Biochemist: The target is a discoidin domain-containing protein from a Chitinophagaceae bacterium, and the binder is a 74-residue minibinder.
Target sequence: MSKSSQFLGFSGDDLEATIDLGKILTLNNISLHVFEQTASWIYRPGFASFYTSENGKDFQLLGNVINNESGRHLLYKIEKQANTRYIKIIAKNAGTIADGNPGAGNKAWLFVDEIEVN
Starting binder sequence: QTERVVSFTLTATDDDDDDDTVSVRARFPDDDDDDGEYRFEVPPPHRGLSGRFFIFIEVRRGNIRIRFEADDDQ

Backbone model:
């Protein structure tokens, strides 16, 4: 391997990530970095949804993000100020790979490498 | 001064019976150069993966970054 592998993979499943920041903070953006390599059946999520909560139980939608850019390293980022303690990110797996694409008929992998909160 | 605890939970969702959940917690001093990094070795986050898997929680100048790594010994 040329350097550290930096991904976690999920075959056919959506990703749900929850971060407890430890206290209420003002944040300005949340980002999810993902990887796409269709020759390996690794597909970008259809969308990413970002949520905030003050109590860890009642989550409010901050926004939904779609990324149609070309490339293998893709950023799903919401730039919106919020005062919050908890963050939830849901990345929707591409699901069953459509005909005409590498791996058609099989479940797509969803690879994530990094979450950033600023 | 109190400590700040940052927790990260990662769940694979879509299967009724087999939610795979990983949780890690990192404790930071609240106001002493609060930059820091914690590395956690975790079980593979999804069935069918082999090797060693790591979650990093980093705080740099107030920004929080969570990174994932896998051992490349295959």
């Amino acid at each position: 391997m040329s350097k550290s592998s930096q991904f976690l993979g999920f075959s056919g499943d959506d990703l749900e990530a929850t971060i407890d920041l430890g206290k209420i903070l003002t944040l300005n953006n949340i980002s999810l970095h993902v990887f796409e390599q269709t020759a390996s059946w690794i597909y970008r999520p259809g969308f990413a949804s970002f949520y905030t909560s003050e109590n860890g139980k009642d989550f409010q939608l901050l926004g939904n993000v779609i990324n149609n850019e070309s490339g293998r390293h893709l950023l799903y980022k919401i730039e919106k100020q919020a005062n919050t303690r908890y963050i939830k990110i849901i990345a929707k797996n591409a699901g069953t790979i459509a005909d005409g694409n590498p791996g058609a008929g099989n479940k797509a992998w969803l690879f994530v490498d990094e979450i950033e909160v600023n | 001064q109190t400590e700040r605890v940052v927790s990260f939970t990662l769940t694979a969702t879509d299967d009724d019976d087999d939610d795979d959940t990983v949780s890690v917690r990192a404790r930071f001093p609240d106001d002493d150069d609060d930059d820091g990094e914690y590395r956690f070795e975790v079980p593979p986050p999804h069935r069918g993966l082999s090797g060693r898997f790591f979650i990093f929680i980093e705080v740099r100048r107030g920004n929080i970054r969570i990174r994932f790594e896998a051992d490349d010994d295959q």
What does the site look like?

Structural biologist: Two binder strands line up with target strands. Strand 1 pairs its backbone with the target from Asp14 to Gly22, and strand 5 does so from Asp113 to Val117. Between them lie greasy target residues, including Leu8, Phe10, Ala17, Ile19 and Val112. Acids ring the patch: Asp13, Asp14, Glu16, Glu114 and Glu116. Every structure and outcome here is a model's prediction; nothing has been measured at the bench.

Biochemist: Take L10Q + R67T + D72G. Leu10, on strand 1, rests against target Phe10, Leu15 and Ala17; Arg67, on strand 5, lies along Glu114; Asp72 only grazes Lys3. What happens?

Structural biologist: The variant is far inferior by the score, so the starting design remains the incumbent. The model settles on no reliable placement, so new contacts can't be read. A likely factor is Gln10, which puts a polar amide where the target is greasy, but the three changes aren't separated.

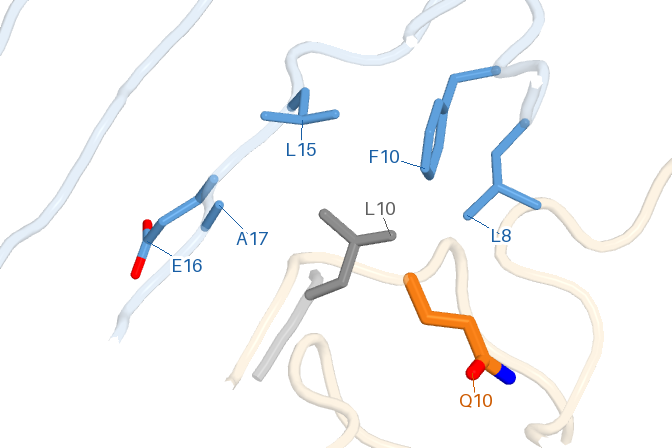
L10Q laid onto the earlier design's pose, with the old side chain gray, the new one orange, and target Leu8, Phe10, Leu15, Glu16 and Ala17 blue. The close-ups each come from a single predicted structure, whose polar contacts are dashed; only those that persist from model to model count as bonds in the text.

Biochemist: And L10K + I64L + R65E + E69K? Ile64 pairs its backbone with Val117, Arg65 forms salt bridges with Glu114 and Glu116, and Glu69 skims Ser4, Ser5 and Gln6.

Structural biologist: A large predicted loss; the incumbent stays. Again the placement is unreliable. Glu65 would swap attraction for repulsion beside two target acids, which probably hurts, though any of the four changes could contribute.

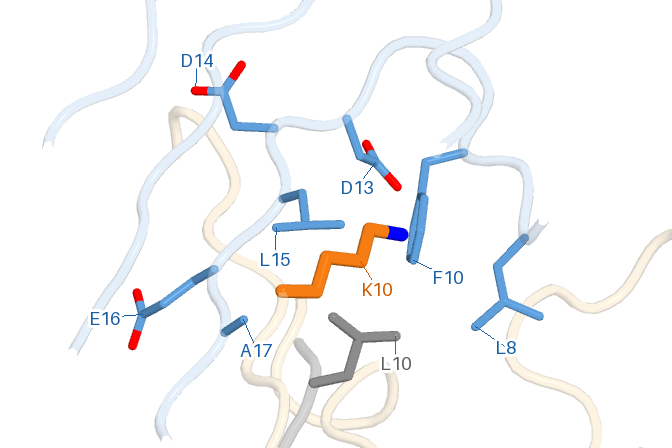
L10K laid onto the earlier design's pose, near target Leu8, Phe10, Asp13, Asp14, Leu15, Glu16 and Ala17.

Biochemist: Next is R4Y + A12F + D14N + L49A. Arg4 hydrogen-bonds to the backbone of Leu21, Ala12 sits on Phe10 and Asp13, the binder's Asp14 crowds the like-charged target Asp13, and Leu49, in a loop, covers Trp109.

Structural biologist: This one is predicted to bind much worse, and the incumbent is kept. Tyr4 moves to Lys23, Phe12 keeps Ala12's partners, Asn14 hydrogen-bonds to Asp13, and Ala49 loses Trp109. The bulk of Phe12 may strain a close-fitting spot, but the contacts don't settle which change is to blame.

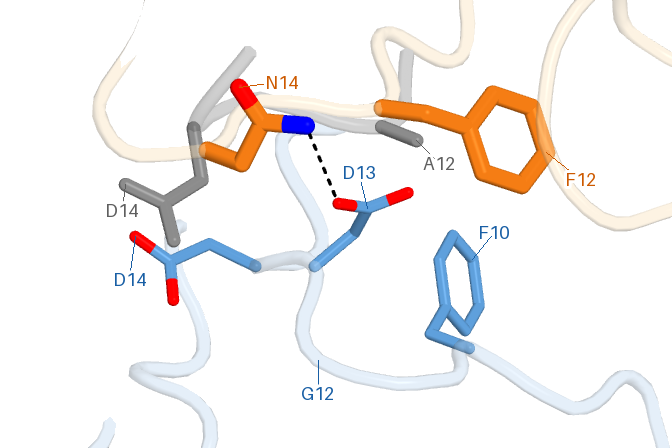
A12F and D14N beside target Phe10, Gly12, Asp13 and Asp14.

Biochemist: What about R67M + F68L + E69A? Phe68, on strand 5, touches Leu8, Val112, Asp113 and Glu114, and its backbone bonds to Asp113.

Structural biologist: The score hardly moves, so the incumbent stands. Met67 still covers Glu114, Leu68 keeps its backbone bond and everything but Glu114, and Ala69 rests on Gln6. Leucine is greasy like phenylalanine, which may be why the swap is tolerated.

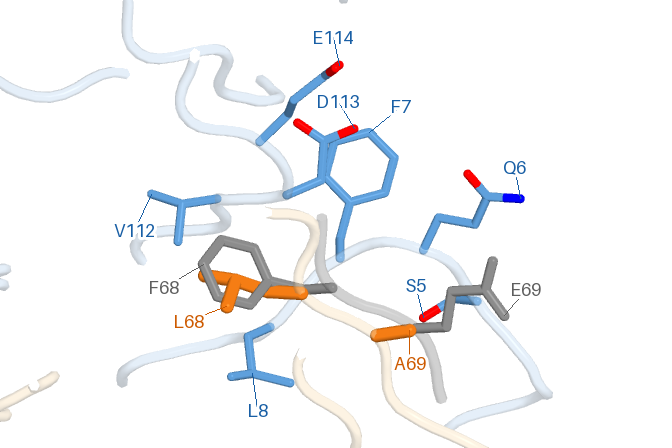
F68L and E69A beside target Ser5, Gln6, Phe7, Leu8, Val112, Asp113 and Glu114.

Biochemist: Then L49H + E69T, where Leu49 covers Trp109 and Glu69 has only glancing contacts?

Structural biologist: No real difference is predicted, and the incumbent is unchanged. His49 gives up Trp109 and just brushes Phe7 and Gly9, while Thr69 stays marginal near Ser5 and Gln6. Leu49's contact seems to add little in this setting.

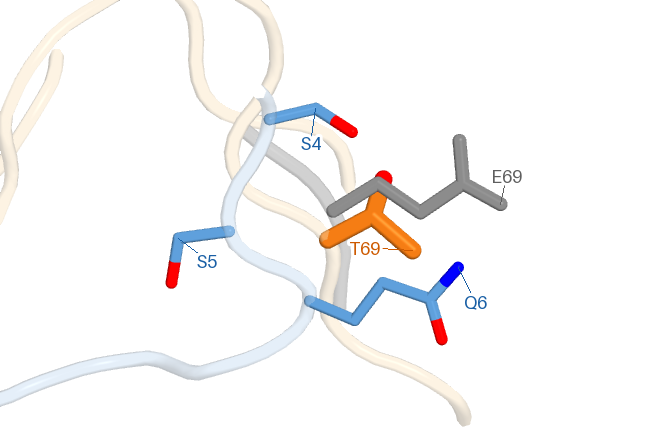
E69T beside target Ser4, Ser5 and Gln6.

Biochemist: Consider R4H + F8Y. Arg4 bonds to Leu21's backbone, and Phe8, on strand 1, is buried against Ala17, Ile19 and Ile115.

Structural biologist: By the score, the variant is far inferior, and the incumbent holds. No dependable placement emerges. Tyr8 would carry a polar hydroxyl into a greasy pocket, a plausible cost, although R4H isn't tested apart from it.

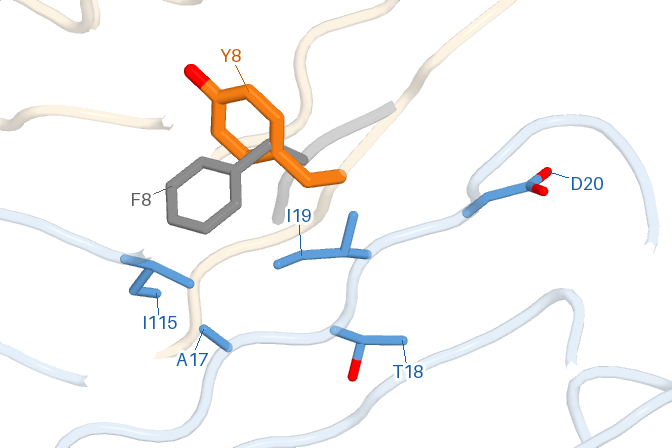
F8Y beside target Ala17, Thr18, Ile19, Asp20 and Ile115.

Biochemist: How does V6A + S7H + F53E do? Val6 brushes Ile19, Asp20 and Leu21, Ser7 pairs its backbone with Asp20, and Phe53, on strand 4, sits on Leu8.

Structural biologist: It is predicted to bind far worse, so nothing carries forward. The model can't place it with confidence. Glu53 would set a charge against greasy Leu8, which likely counts against it, but the other two changes may matter as well.

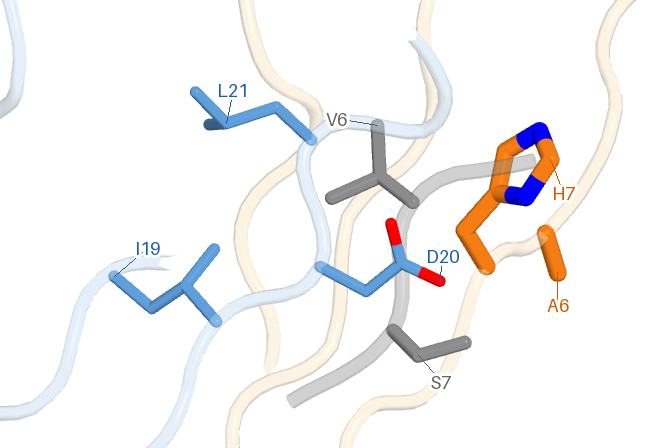
V6A and S7H laid onto the earlier design's pose, near target Ile19, Asp20 and Leu21.

Biochemist: A12E + R65E + I66V + A70M, then. Ala12 sits on Phe10 and Asp13, Arg65 bridges to Glu114 and Glu116, Ile66 covers Ile19 and pairs with Ile115, and Ala70's backbone bonds to Ser5.

Structural biologist: Another large predicted loss, with the incumbent retained and no trustworthy placement. Both new glutamates would face target acids, so charge repulsion is the natural suspect; the contributions can't be divided.

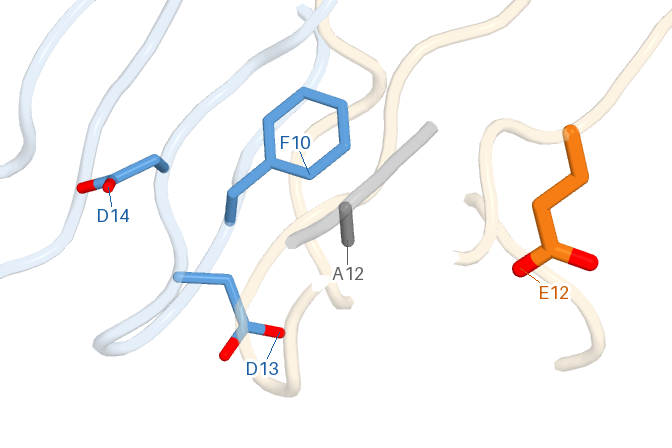
A12E laid onto the earlier design's pose, near target Phe10, Asp13 and Asp14.

Biochemist: S7T + T13R is next. Both residues are on strand 1 and pair through their backbones, Ser7 with Asp20 and Thr13 with target Asp14.

Structural biologist: The variant is superior by the score and becomes the incumbent, carrying both changes. Both backbone bonds survive, and Arg13 adds a salt bridge to Glu16 and contact with Asp14. A positive charge among acids probably helps, though S7T may share the credit.

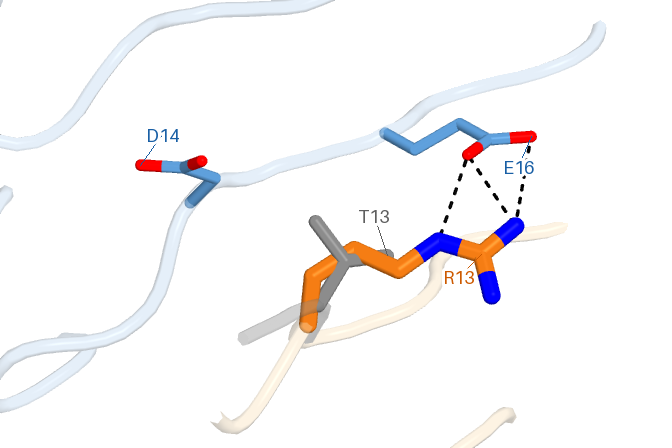
T13R beside target Asp14 and Glu16.

Biochemist: On that background, A12H + D73L? Ala12 still touches Phe10 and Asp13, and Asp73, near the end of the chain, lies on Ser2.

Structural biologist: A predicted loss, so the incumbent keeps its place. His12 hydrogen-bonds to Asp13 but leaves Phe10, and Leu73 shifts to Ser4 and Ser5. Nearby, Leu10 loses Phe10 and Leu15, and Arg13 loses its backbone bond to Asp14. The larger His12 may be disturbing its neighbors.

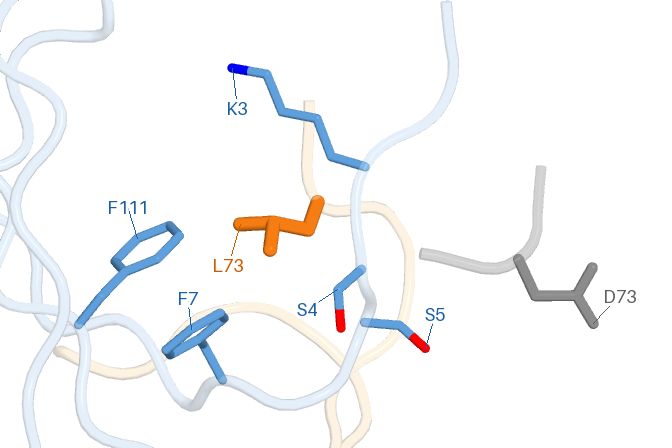
D73L, with the old binder laid onto the new pose, near target Lys3, Ser4, Ser5, Phe7 and Phe111.

Biochemist: Now D14H + H46S + L49Q. The binder's Asp14 is close to like-charged Asp13, His46 hydrogen-bonds to Asp13 and Ser11's backbone while touching Phe10, and Leu49 covers Trp109.

Structural biologist: Here the score shows a gain, and all three changes join the incumbent. His14 hydrogen-bonds to Asp13, Ser46 keeps only its Asp13 bond, and Gln49 holds Trp109 while bonding to Gly9's backbone. Removing the clash of charges at position 14 is a reasonable explanation, but not an isolated one.

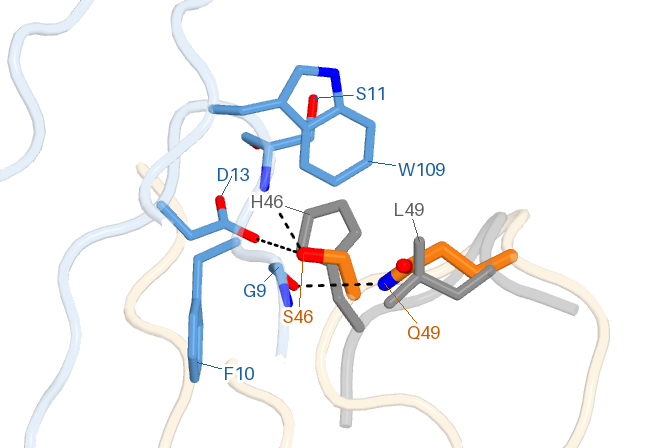
H46S and L49Q beside target Gly9, Phe10, Ser11, Asp13 and Trp109.

Biochemist: Try I64L + F68H + A70T. Ile64 and Ala70 pair through their backbones with Val117 and Ser5, and Phe68 covers Leu8, Val112, Asp113 and Glu114.

Structural biologist: The variant is inferior by the score and is set aside. Leu64 keeps its bond and gains contact with Val117, but His68 retains only Leu8 and its backbone bond, and Thr70 loses Ser5. A more polar ring may suit this greasy spot poorly, though the changes came together.

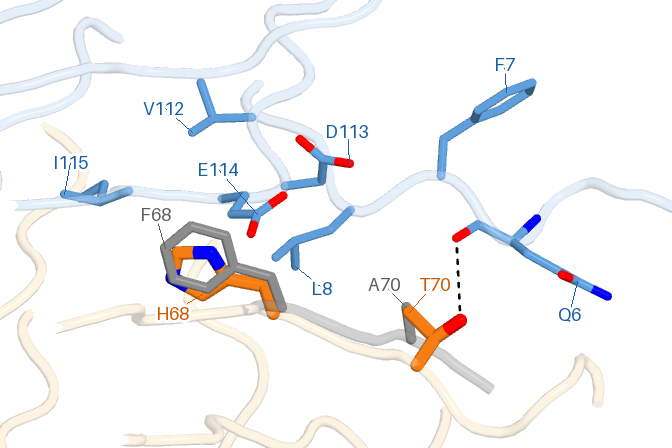
F68H and A70T beside target Gln6, Phe7, Leu8, Val112, Asp113, Glu114 and Ile115.

Biochemist: And R13Y + F68H + E69Q? Arg13 bridges to Glu16, Phe68 is as before, and Glu69 has only light contacts.

Structural biologist: It is predicted to bind much worse; the incumbent remains. Tyr13 keeps its backbone bond to Asp14 and hydrogen-bonds to Glu16. His68 bonds to Asp113's backbone, and Gln69 still barely engages. Losing Arg13's positive charge beside acids may explain part of the drop.

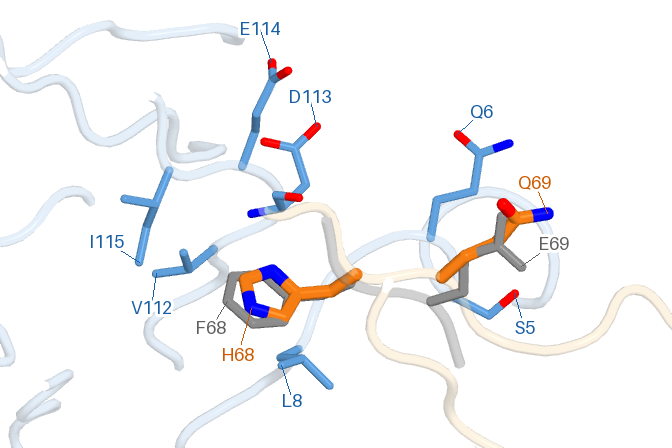
F68H and E69Q beside target Ser5, Gln6, Leu8, Val112, Asp113, Glu114 and Ile115.

Biochemist: What of R4F + V6I + D18S + A70P? Arg4 bonds to Leu21's backbone, Val6 makes slight contacts, Asp18 on strand 2 touches nothing steadily, and Ala70's backbone bonds to Ser5.

Structural biologist: A predicted gain: this is the new incumbent, with all four changes. Phe4 moves onto Lys23, Ile6 settles on Leu21, Ser18 still has no steady contact, and Pro70 trades its backbone bond for contact with Ser5 and Gln6. The extra greasy surface of Ile6 may help, but no single change earns the credit.

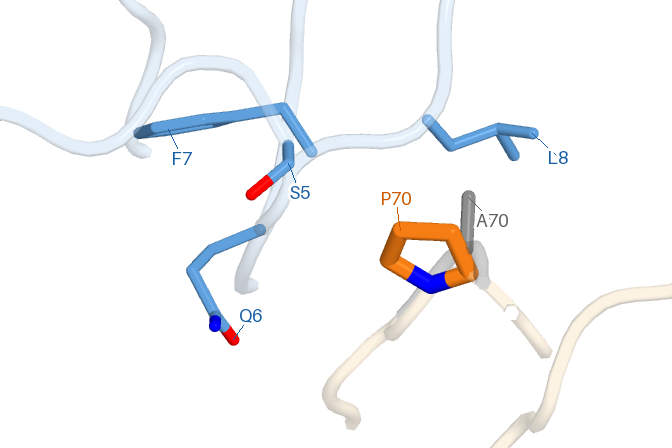
A70P beside target Ser5, Gln6, Phe7 and Leu8.

Biochemist: R13E + Q49D now. Arg13 bridges to Glu16, and Gln49 bonds to Gly9's backbone and covers Trp109.

Structural biologist: The predicted loss is large, and the incumbent stays. Glu13 keeps its backbone bond but faces Asp14 and Glu16 with like charge, while Asp49 loses its steady contacts. Repulsion at position 13 fits the result, with Q49D a possible partner in it.

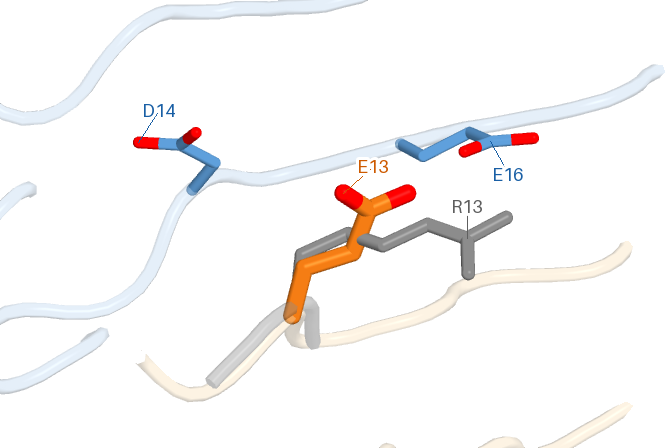
R13E beside target Asp14 and Glu16.

Biochemist: Next, F4W + I6Y + I64P + R67K. Phe4 lies on Lys23, Ile6 on Leu21 and Arg67 on Glu114, while Ile64 pairs with Val117.

Structural biologist: Much worse, the model predicts, so the incumbent is untouched. Yet Trp4 reaches Gly22, Lys23 and Leu25 and bonds to Leu21's backbone, Tyr6 and Lys67 keep their partners, and Pro64 touches Leu21 and Val117. Val5 does lose its backbone bond to Gly22. The contacts alone don't explain so large a drop; proline's poor fit within a strand is one possibility.

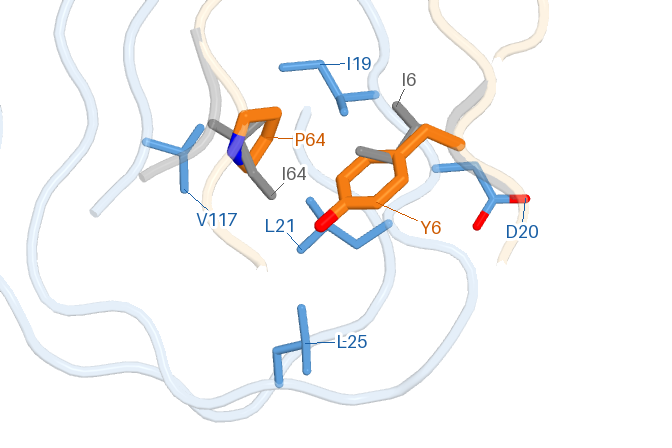
I64P and I6Y beside target Ile19, Asp20, Leu21, Leu25 and Val117.

Biochemist: How about V5T + F53I + N63R? Val5 pairs its backbone with Gly22, Phe53 sits on Leu8, and Asn63, on strand 5, skims Glu116, Val117 and Asn118.

Structural biologist: The two designs score about level, so the incumbent is kept. Thr5 holds the backbone bond, Ile53 still covers Leu8, and Arg63 gains a salt bridge to Glu116. Gln49 loses Trp109, however, which may offset that gain.

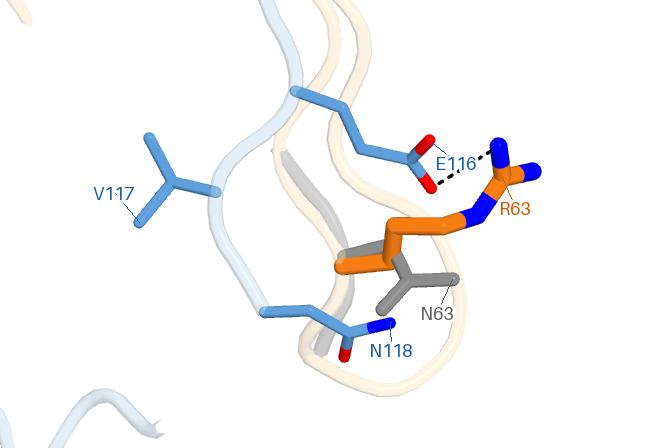
N63R beside target Glu116, Val117 and Asn118.

Biochemist: And F4N + L10Y + D15N? Phe4 lies on Lys23, Leu10 on Phe10 and Leu15, and the binder's Asp15 grazes Lys107.

Structural biologist: The variant is far inferior by the score, and the incumbent stands. Asn4 bonds to Leu21's backbone and still touches Lys23; Tyr10 meets Leu8, Phe10 and Ala17 but not Leu15; Asn15 has no steady contact. Ala12 loses Phe10 and Asp13, and Arg13 its backbone bond to Asp14. The bulkier Tyr10 may be displacing its neighbors.

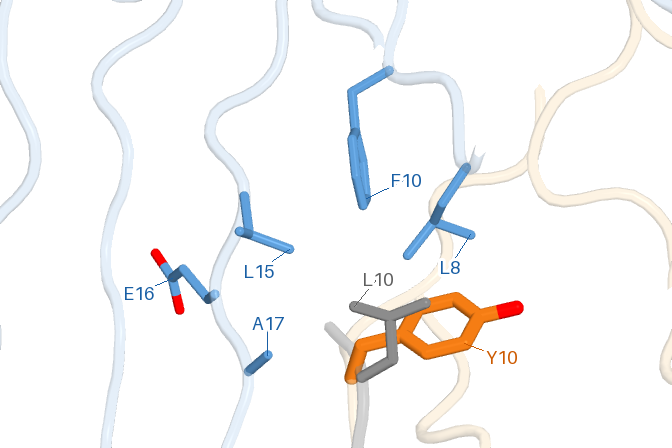
L10Y beside target Leu8, Phe10, Leu15, Glu16 and Ala17.

Biochemist: Which design finishes best?

Structural biologist: The one carrying S7T + T13R + D14H + H46S + L49Q + R4F + V6I + D18S + A70P. It is predicted to be far superior to the start.
Final binder sequence: QTEFVITFTLTARHDDDSDDTVSVRARFPDDDDDDGEYRFEVPPPSRGQSGRFFIFIEVRRGNIRIRFEPDDDQ

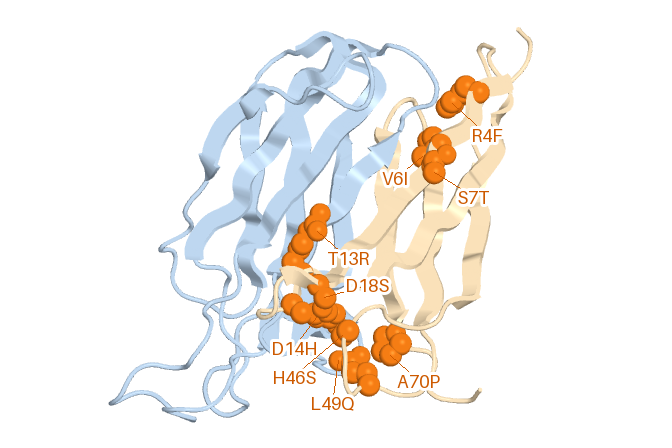
The whole final complex, with the target pale blue, the binder pale orange, and the side chains that differ from the start shown as orange spheres.

Biochemist: So what does this target want from a binder?

Structural biologist: The predictions favor two well-paired edge strands with a greasy core. On strand 1, keep Leu10 and Phe8: Gln, Lys and Tyr at 10, and Tyr at 8, appear only in losing variants. Keep position 12 small, since Phe, Glu and His all come with losses. Position 6 favors Ile over Ala or Tyr.

Around the core, match the acids. Arg13 suits Asp14 and Glu16 better than Tyr or Glu, and Arg65 is worth keeping opposite Glu114 and Glu116, as both variants with Glu there fail badly. His14 appears in a gain beside Asp13. At 49, Gln is favored, His is neutral, and Ala and Asp accompany large losses.

On strand 5, position 68 wants a greasy side chain: Phe or Leu, not His. Ile64 is best left alone, and Pro70 is accepted near the strand's end. Position 4 is harder to read: Phe features in a gain, but Tyr, His, Trp and Asn all sit in losing variants. Most changes were tested in groups, so these are leanings, not proofs, and whether any of these designs truly binds is unknown.